A binder for this site on a Bacteroidota endonuclease had to cover a mixed surface. Aromatic and aliphatic side chains from the target's strands and a helix lay beside aspartates and lysines, and burying oily groups can be costly if neighbouring charges lose water without finding partners.

Target sequence: MDIFVYILFSIKDDDRFEFGFASDLETRIKAHNQGLSPLTKNFRPWKLFATKKVETRSQAAIMVKDLRRMKSKDGMVIYMLQNDFVVSKE

Starting minibinder: MSEEERQEIEVQLHEYKLMYRLLKGAIAKQKKKLKKNPGNAEKIREILEILEKAKKKQAEMIKEYEKKL

The two are predicted to dock like this:
């Protein structure tokens, strides 16, 4: 089963990023854009910024925790590049 | 070109410009760290190489997508 760590950005406010993981990335992004999460509904629409395929939910949870602890956007960018995140969809 | 097609290109262009801006900020911060932390220079230069390569790719994508408009 494939598990994806994702980074979303808000098209409305592009300094705003959302981190999470899911086995079905497309469905999770659609749920955010349908307003099903109170934390994200006010900054819709959201777009995939980067993703990383991992093997376990534990690995995914650790990466999401690491991303959420970043104090700055430059730390986020360095982290995603060092961990081979795929930037944008191909 | 339809309005829908134009909006899709503009959204993608927005993403490339955002990534480019973030890479510029990250590069500037790493160069500042290099000046302050010469003992870690090799690791910092490795990070800078990765960032500069990514920034160059984003600049190419920006140029490509601007031509579509």
């Amino acid at each position: 089963m494939d598990i994806f760590v994702y980074i979303l950005f808000s098209i409305k406010d592009d300094d705003r990023f959302e981190f999470g993981f899911a086995s079905d990335l497309e469905t999770r992004i659609k749920a955010h854009n349908q307003g099903l999460s109170p934390l994200t509904k006010n900054f819709r629409p959201w777009k995939l910024f980067a993703t990383k395929k991992v093997e376990t939910r534990s690995q995914a949870a650790i990466m999401v925790k690491d991303l959420r602890r970043m104090k700055s956007k430059d730390g986020m960018v360095i982290y995603m590049l060092q961990n081979d995140f795929v930037v944008s969809k191909e | 070109m339809s309005e829908e097609e134009r909006q899709e290109i503009e959204v993608q262009l927005h993403e490339y410009k955002l990534m480019y801006r973030l890479l510029k900020g990250a590069i500037a911060k790493q160069k500042k760290k290099l000046k302050k932390n010469p003992g870690n220079a090799e690791k910092i230069r490795e990070i800078l190489e990765i960032l500069e390569k990514a920034k160059k790719k984003q600049a190419e994508m920006i140029k490509e997508y601007e031509k579509k408009l």

All the complexes here were modelled, and the binding outcomes are predictions drawn from them, with nothing measured. Initially, the binder's first helix ran from the target's Ile11 and Lys47, across Phe9, Phe17 and Phe49, to Asp74 and Val77. Its second helix rested on the target's Ile78 and Leu81. Each trial was built on, and compared with, the best design so far, called the parent sequence.

Trial 1 made E15Q and A26H, and the predicted effect was much weaker binding. The binder's Glu15 had formed a salt bridge with the target's Lys47, while Ala26 sat against the target's Asp74. Glutamine removed a charge and histidine added bulk, but the variant could not be placed reliably, leaving the cause open.

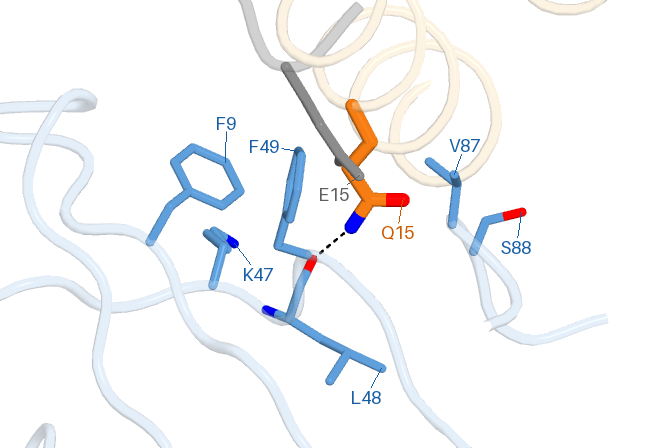
E15Q near the target's Phe9, Lys47, Phe49 and Ser88, with the old side chain gray, the new one orange and target residues blue. Here and below, any dashes link polar atoms that lie close in one sampled model; the discussion ignores those that don't recur across predictions.

In trial 2, R21L with L51N sharply lowered predicted affinity. No dependable complex emerged. The binder's Arg21 had paired with the target's Asp14, and Leu51, on the second helix, had touched the target's Ile78. Losing the ion pair or putting an amide against a hydrocarbon could each have hurt.

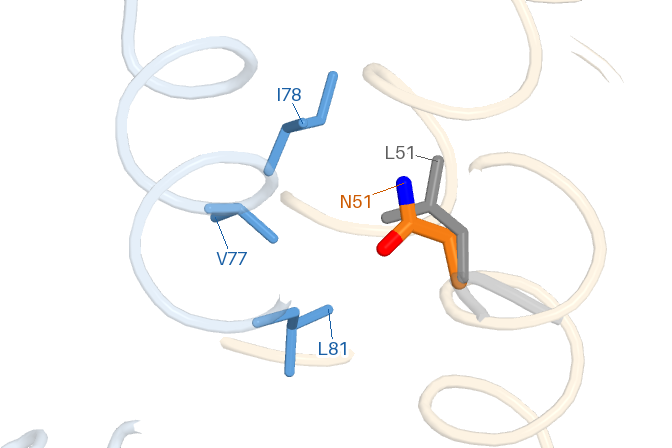
L51N, laid onto the earlier pose, near the target's Val77, Ile78 and Leu81.

Once L18I and L23W were made in trial 3, the modelled interaction was badly undermined, with no clear binding mode. The binder's Leu18 had nestled among the target's Phe9, Phe17 and Phe49, and Leu23 against its Val77. Isoleucine branches closer to the backbone and tryptophan is far larger, so shape may have mattered even though both are hydrophobic.

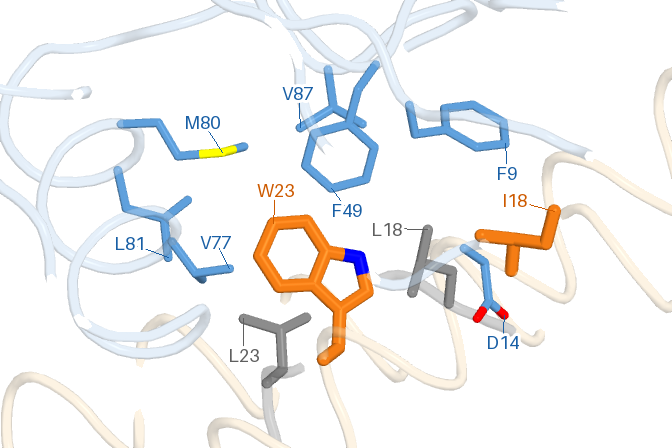
L18I and L23W with the target's Phe9, Phe49, Val77 and Leu81.

Trial 4 paired V11A with I50Y, which according to the model greatly diminished binding. The binder's Val11 had met the target's Ile11 and Lys47, and Ile50 its Leu81. One contact may have become too small or the other too bulky, but the placement was too uncertain to tell.

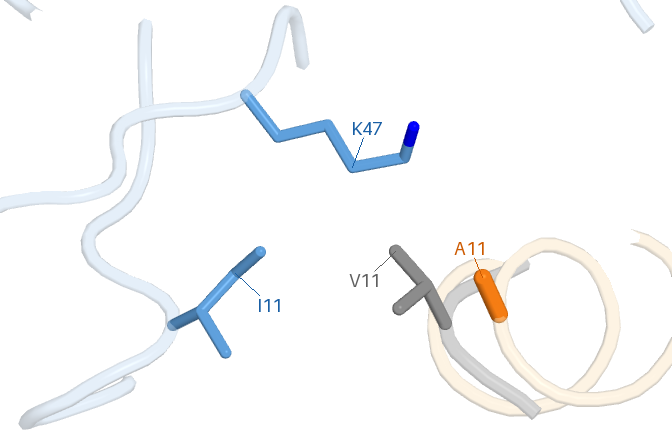
V11A beside the target's Ile11 and Lys47.

The V11L, N40D variant of trial 5 showed better predicted binding and became the parent sequence. The binder's Leu11 kept valine's partners, the target's Ile11 and Lys47, and its longer side chain perhaps fitted them more closely. Binder position 40, in a loop, made no lasting target contact before or after, though its contribution was not separated out.

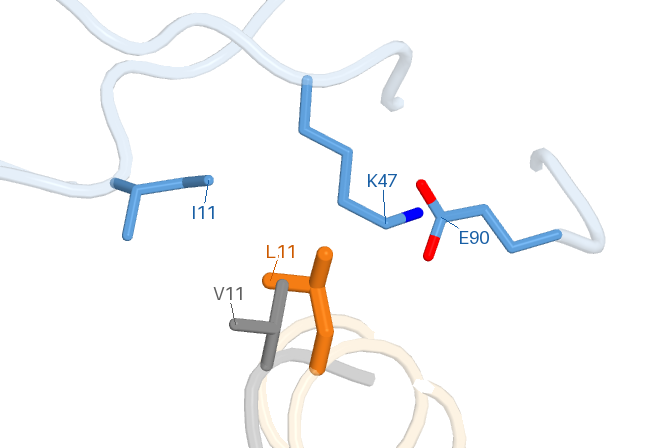
V11L among the target's Ile11, Lys47 and Glu90.

For Q12L and L22H in trial 6, the computed result was far weaker binding. The binder's Gln12 had only grazed the target, whereas Leu22 lay among the target's Phe17, Phe49, Lys73 and Val77. A polar ring in that largely oily pocket seemed the likelier problem, although no trustworthy structure was available to check.

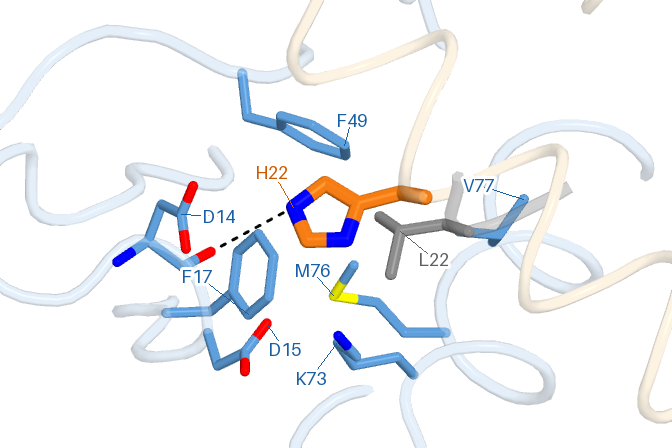
L22H near the target's Phe17, Phe49, Lys73 and Val77.

Trial 7 introduced L11N and A54I, and predicted affinity fell steeply. The model found no convincing arrangement. Asparagine at binder position 11 offered less hydrocarbon to the target's Ile11 and Lys47, while isoleucine may have been too large where the binder's Ala54 had approached the target's Leu81.

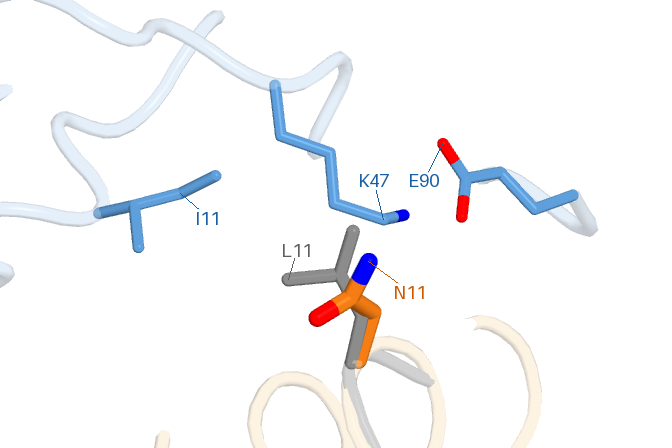
L11N, superimposed on the earlier pose, with the target's Ile11, Lys47 and Glu90.

With K29R and Q58M in trial 8, the modelled interaction was strengthened, and both changes were carried forward. The binder's Arg29 retained lysine's salt bridge to the target's Asp74, using a group that can donate paired hydrogen bonds. On the second helix, Met58 reached the target's Val87, which glutamine had not steadily touched. The binder's Tyr16 also settled against Val87, while its Gln30 slipped from the target's Ile78. Either change could have supplied the gain.

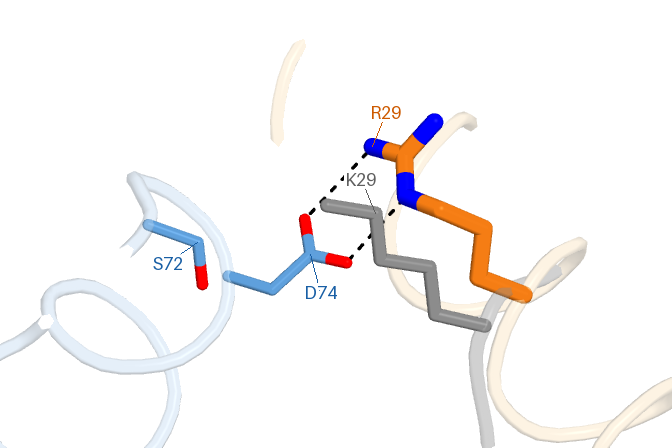
K29R beside the target's Ser72 and Asp74.

In trial 9, E8Q and E15N had little apparent effect on predicted binding, so the parent sequence stayed. The binder's Gln8 merely brushed the target. Asn15 gave up glutamate's salt bridge to the target's Lys47 but hydrogen-bonded to the backbone of target residues Leu48 and Ser88. That suggested the charge was replaceable, and cast suspicion on A26H in trial 1.

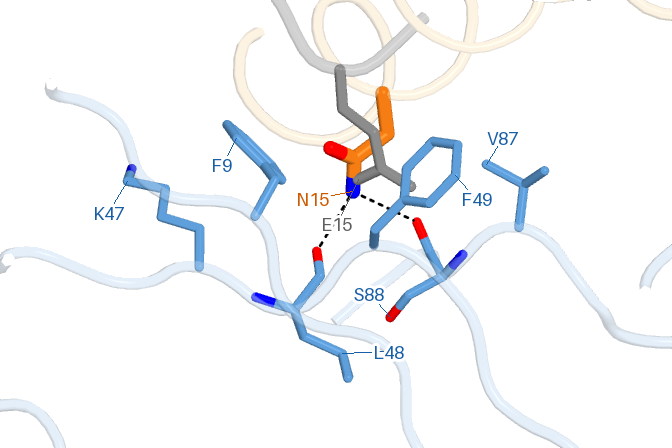
E15N with the target's Lys47, Leu48, Phe49 and Ser88.

The trial 10 variant, L18V with A26K, showed much poorer predicted binding and no reliable pose. Valine shortened the binder's reach into the target's phenylalanine cluster and, like isoleucine, suits helices less well than leucine. Lysine at binder position 26 might have complemented the target's Asp74, but may not have fitted alanine's space.

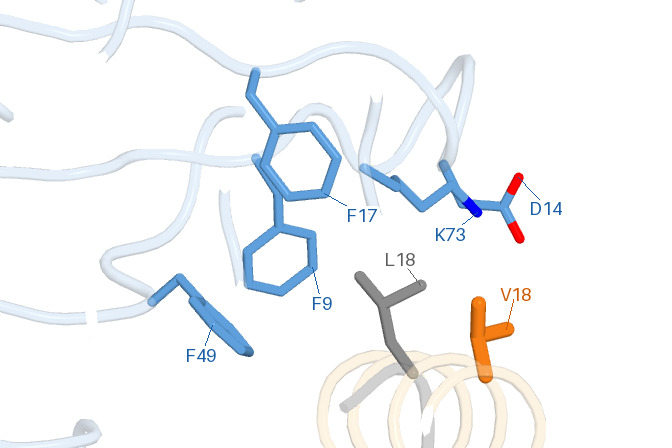
L18V among the target's Phe9, Asp14, Phe17 and Phe49.

The expected effect of L22K and R29H, in trial 11, was far weaker binding. Lysine put a charge where the binder's Leu22 had met the target's Phe49, Lys73 and Val77. Histidine, short and mostly neutral, was a poor substitute for arginine opposite the target's Asp74. Both explanations remained inferences, since the complex was not confidently modelled.

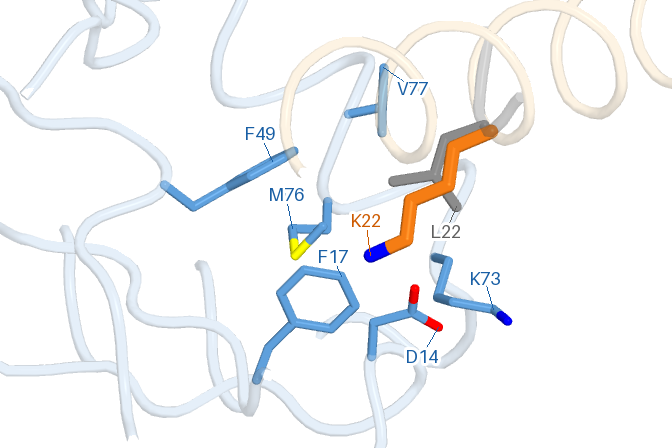
L22K, overlaid on the earlier pose, near the target's Phe49, Lys73 and Val77.

Trial 12 combined Q12T and Q30P, which lowered predicted affinity considerably. Threonine lost the contact that the binder's Gln12 had by then made with the target's Lys89. The binder's Gln30 had only skimmed the target's Ile78, but proline lacks a backbone NH and may have distorted the first helix.

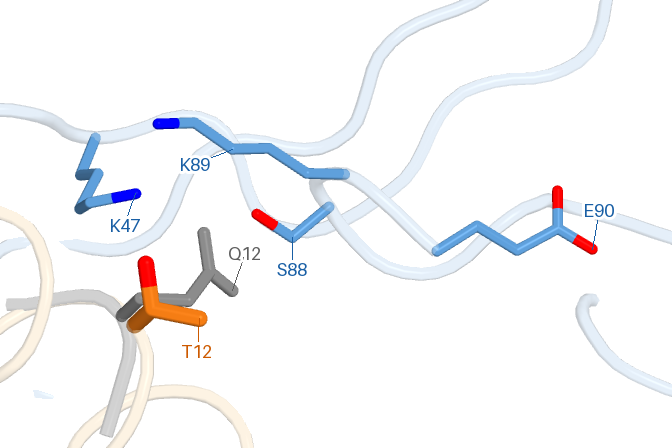
Q12T beside the target's Lys47, Ser88 and Lys89.

After Q12D and Y16D in trial 13, the computed interaction was weakened. The binder's Asp12 gained a salt bridge to the target's Lys47, but Asp16 abandoned tyrosine's contact with the target's Val87. The binder's Glu15 and Met58 also left that valine, so lost packing probably outweighed the new ion pair.

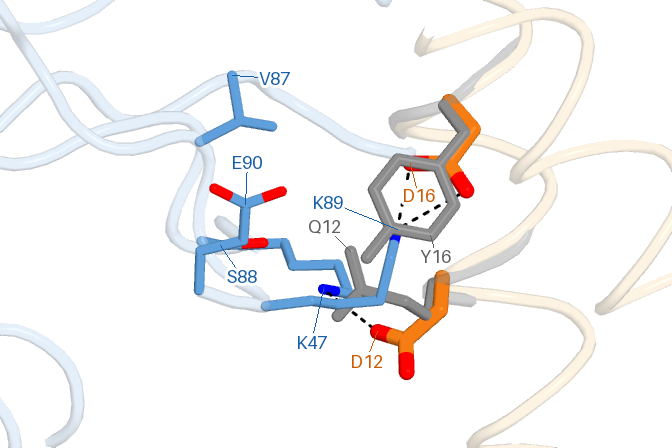
Q12D and Y16D with the target's Lys47, Val87 and Lys89.

By the model's account, L11F and M58E in trial 14 greatly diminished binding. The binder's Phe11 still lay against the target's Lys47, but Glu58 hardly reached the target's Val87, and the binder's Glu15 and Tyr16 lost it too. A carboxylate plausibly suited that nonpolar spot badly, though the larger ring may have shared the blame.

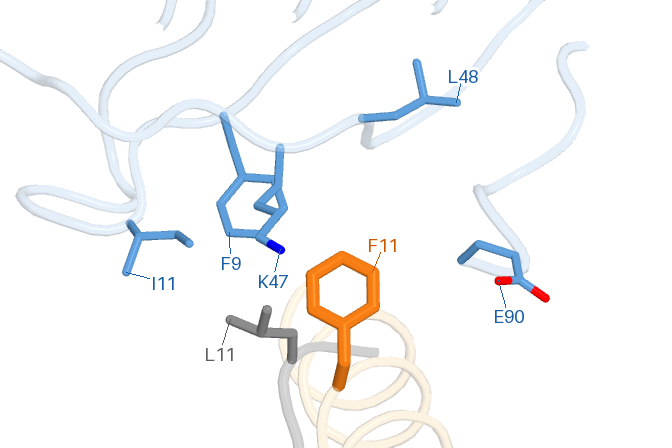
L11F near the target's Phe9, Ile11 and Lys47.

The Q12E, I50E variant in trial 15 showed much poorer predicted binding. The binder's Glu12 still touched the target's Lys89, without forming a salt bridge. Glu50 made only glancing contact where isoleucine had covered the target's Leu81, and the binder's Met19 lost that leucine as well, pointing to a cost for charge on this patch.

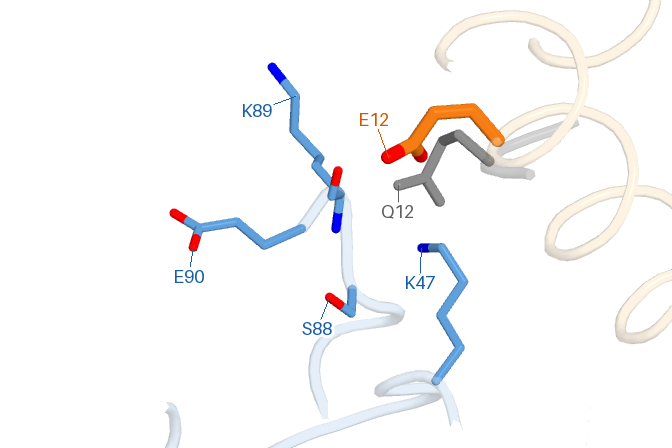
Q12E beside the target's Lys47, Lys89 and Glu90.

Trial 16 made E8D and I47L, and the predicted result was weaker binding. Binder position 8 stayed clear of the target, and Leu47 met the target's Ile78 as isoleucine had. The binder's Met58 lost the target's Val87, but that also happened in trial 9 without evident cost, so the contacts did not explain the decline.

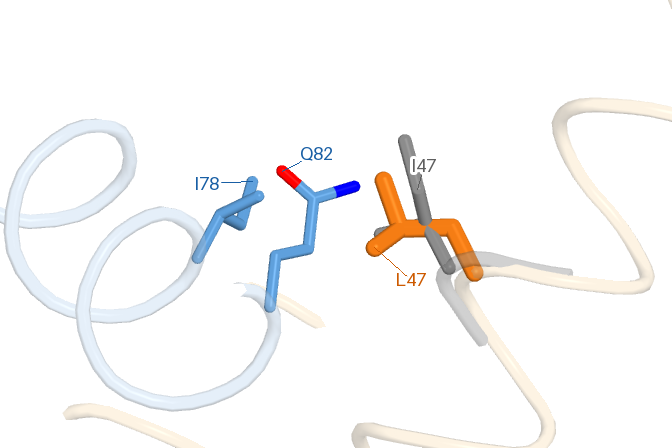
I47L with the target's Ile78 and Gln82.

In trial 17, E15I and M19F raised predicted affinity, giving a new parent sequence. The binder's Ile15 shed glutamate's polar bonds to the target's Lys47 and Ser88 while keeping contact with Phe9 and Phe49. The binder's Phe19 held methionine's partners on the target, Phe49, Met80, Leu81 and Val87, and added Val77. A more continuous hydrophobic core probably helped, even though the binder's Met58 left Val87. Neither change was tested alone.

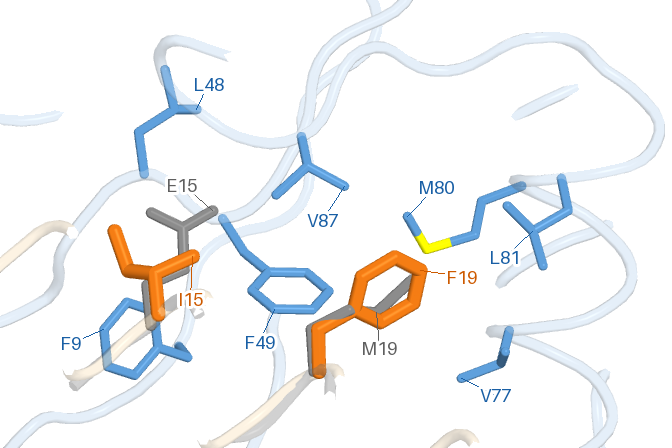
E15I and M19F against the target's Phe9, Phe49, Val77, Met80, Leu81 and Val87.

With H14R and G39E in trial 18, the modelled interaction was roughly preserved, and neither change was kept. The binder's His14 had touched the target's Phe9 and hydrogen-bonded to its Asp14. Arginine instead formed a salt bridge with that aspartate and bonded to the backbone of the target's Ile11, apparently an even exchange. Binder loop position 39 remained away from the target.

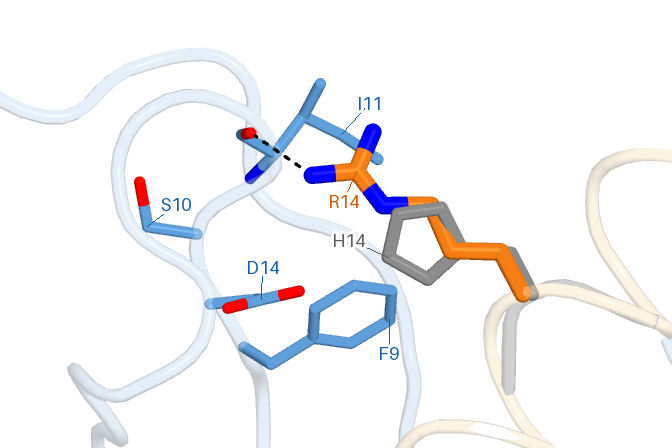
H14R near the target's Phe9, Ile11 and Asp14.

Trial 19 paired H14R with A26T, which the model suggested made little difference to binding, so the parent sequence stood. The binder's Arg14 again reached the backbone of the target's Ile11, this time without the salt bridge. Its Thr26 hydrogen-bonded to the target's Asp74 and touched Ile78, while its Leu23 lost the target's Val77. Position 26 thus seemed to accommodate a small polar group.

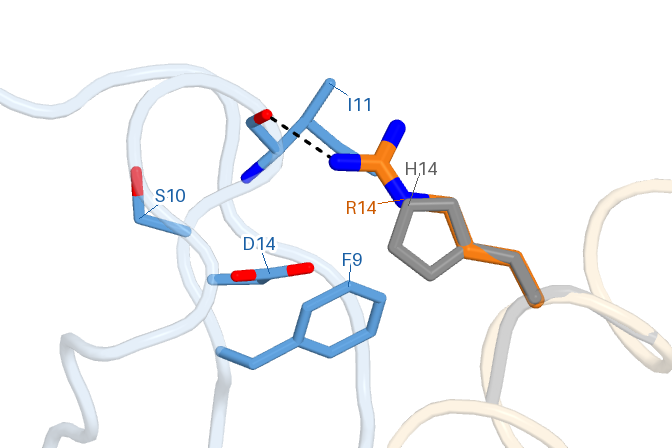
H14R with the target's Phe9, Ser10, Ile11 and Asp14.

The best design overall came from trial 17 and carried V11L, E15I, M19F, K29R, N40D and Q58M. Its interface was confidently modelled, and it was predicted to bind far better than the start.

Final sequence: MSEEERQEIELQLHIYKLFYRLLKGAIARQKKKLKKNPGDAEKIREILEILEKAKKKMAEMIKEYEKKL

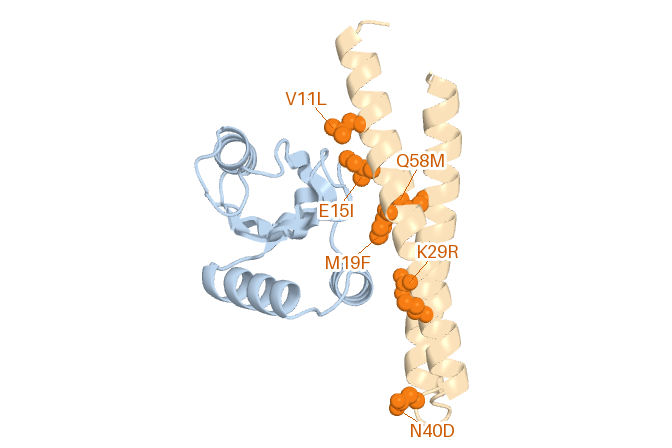
The final complex, with the target pale blue, the binder pale orange and side chains that differ from the start as orange spheres.

Bearing in mind that changes always came in pairs, the predictions favored a hydrophobic core from binder Ile15, Leu18, Phe19, Leu22 and Leu23, spread over the target's phenylalanines and adjoining helix. Around it, they favored binder Leu11 against the target's Lys47, Tyr16 against its Val87, and aliphatic residues at binder positions 47, 50 and 54 over its Ile78 and Leu81. Polar groups fitted at the edges: histidine or arginine at binder position 14 and arginine at 21 facing the target's Asp14, and arginine at 29 facing its Asp74, with alanine or threonine at 26.

The predictions argued against polar or charged residues at binder positions 22 and 50, acids facing the target's Val87, isoleucine or valine at binder position 18, bulk at 26, and proline within the first helix. Added salt bridges brought no net predicted gain, whereas well-fitted nonpolar contact accompanied the improvements.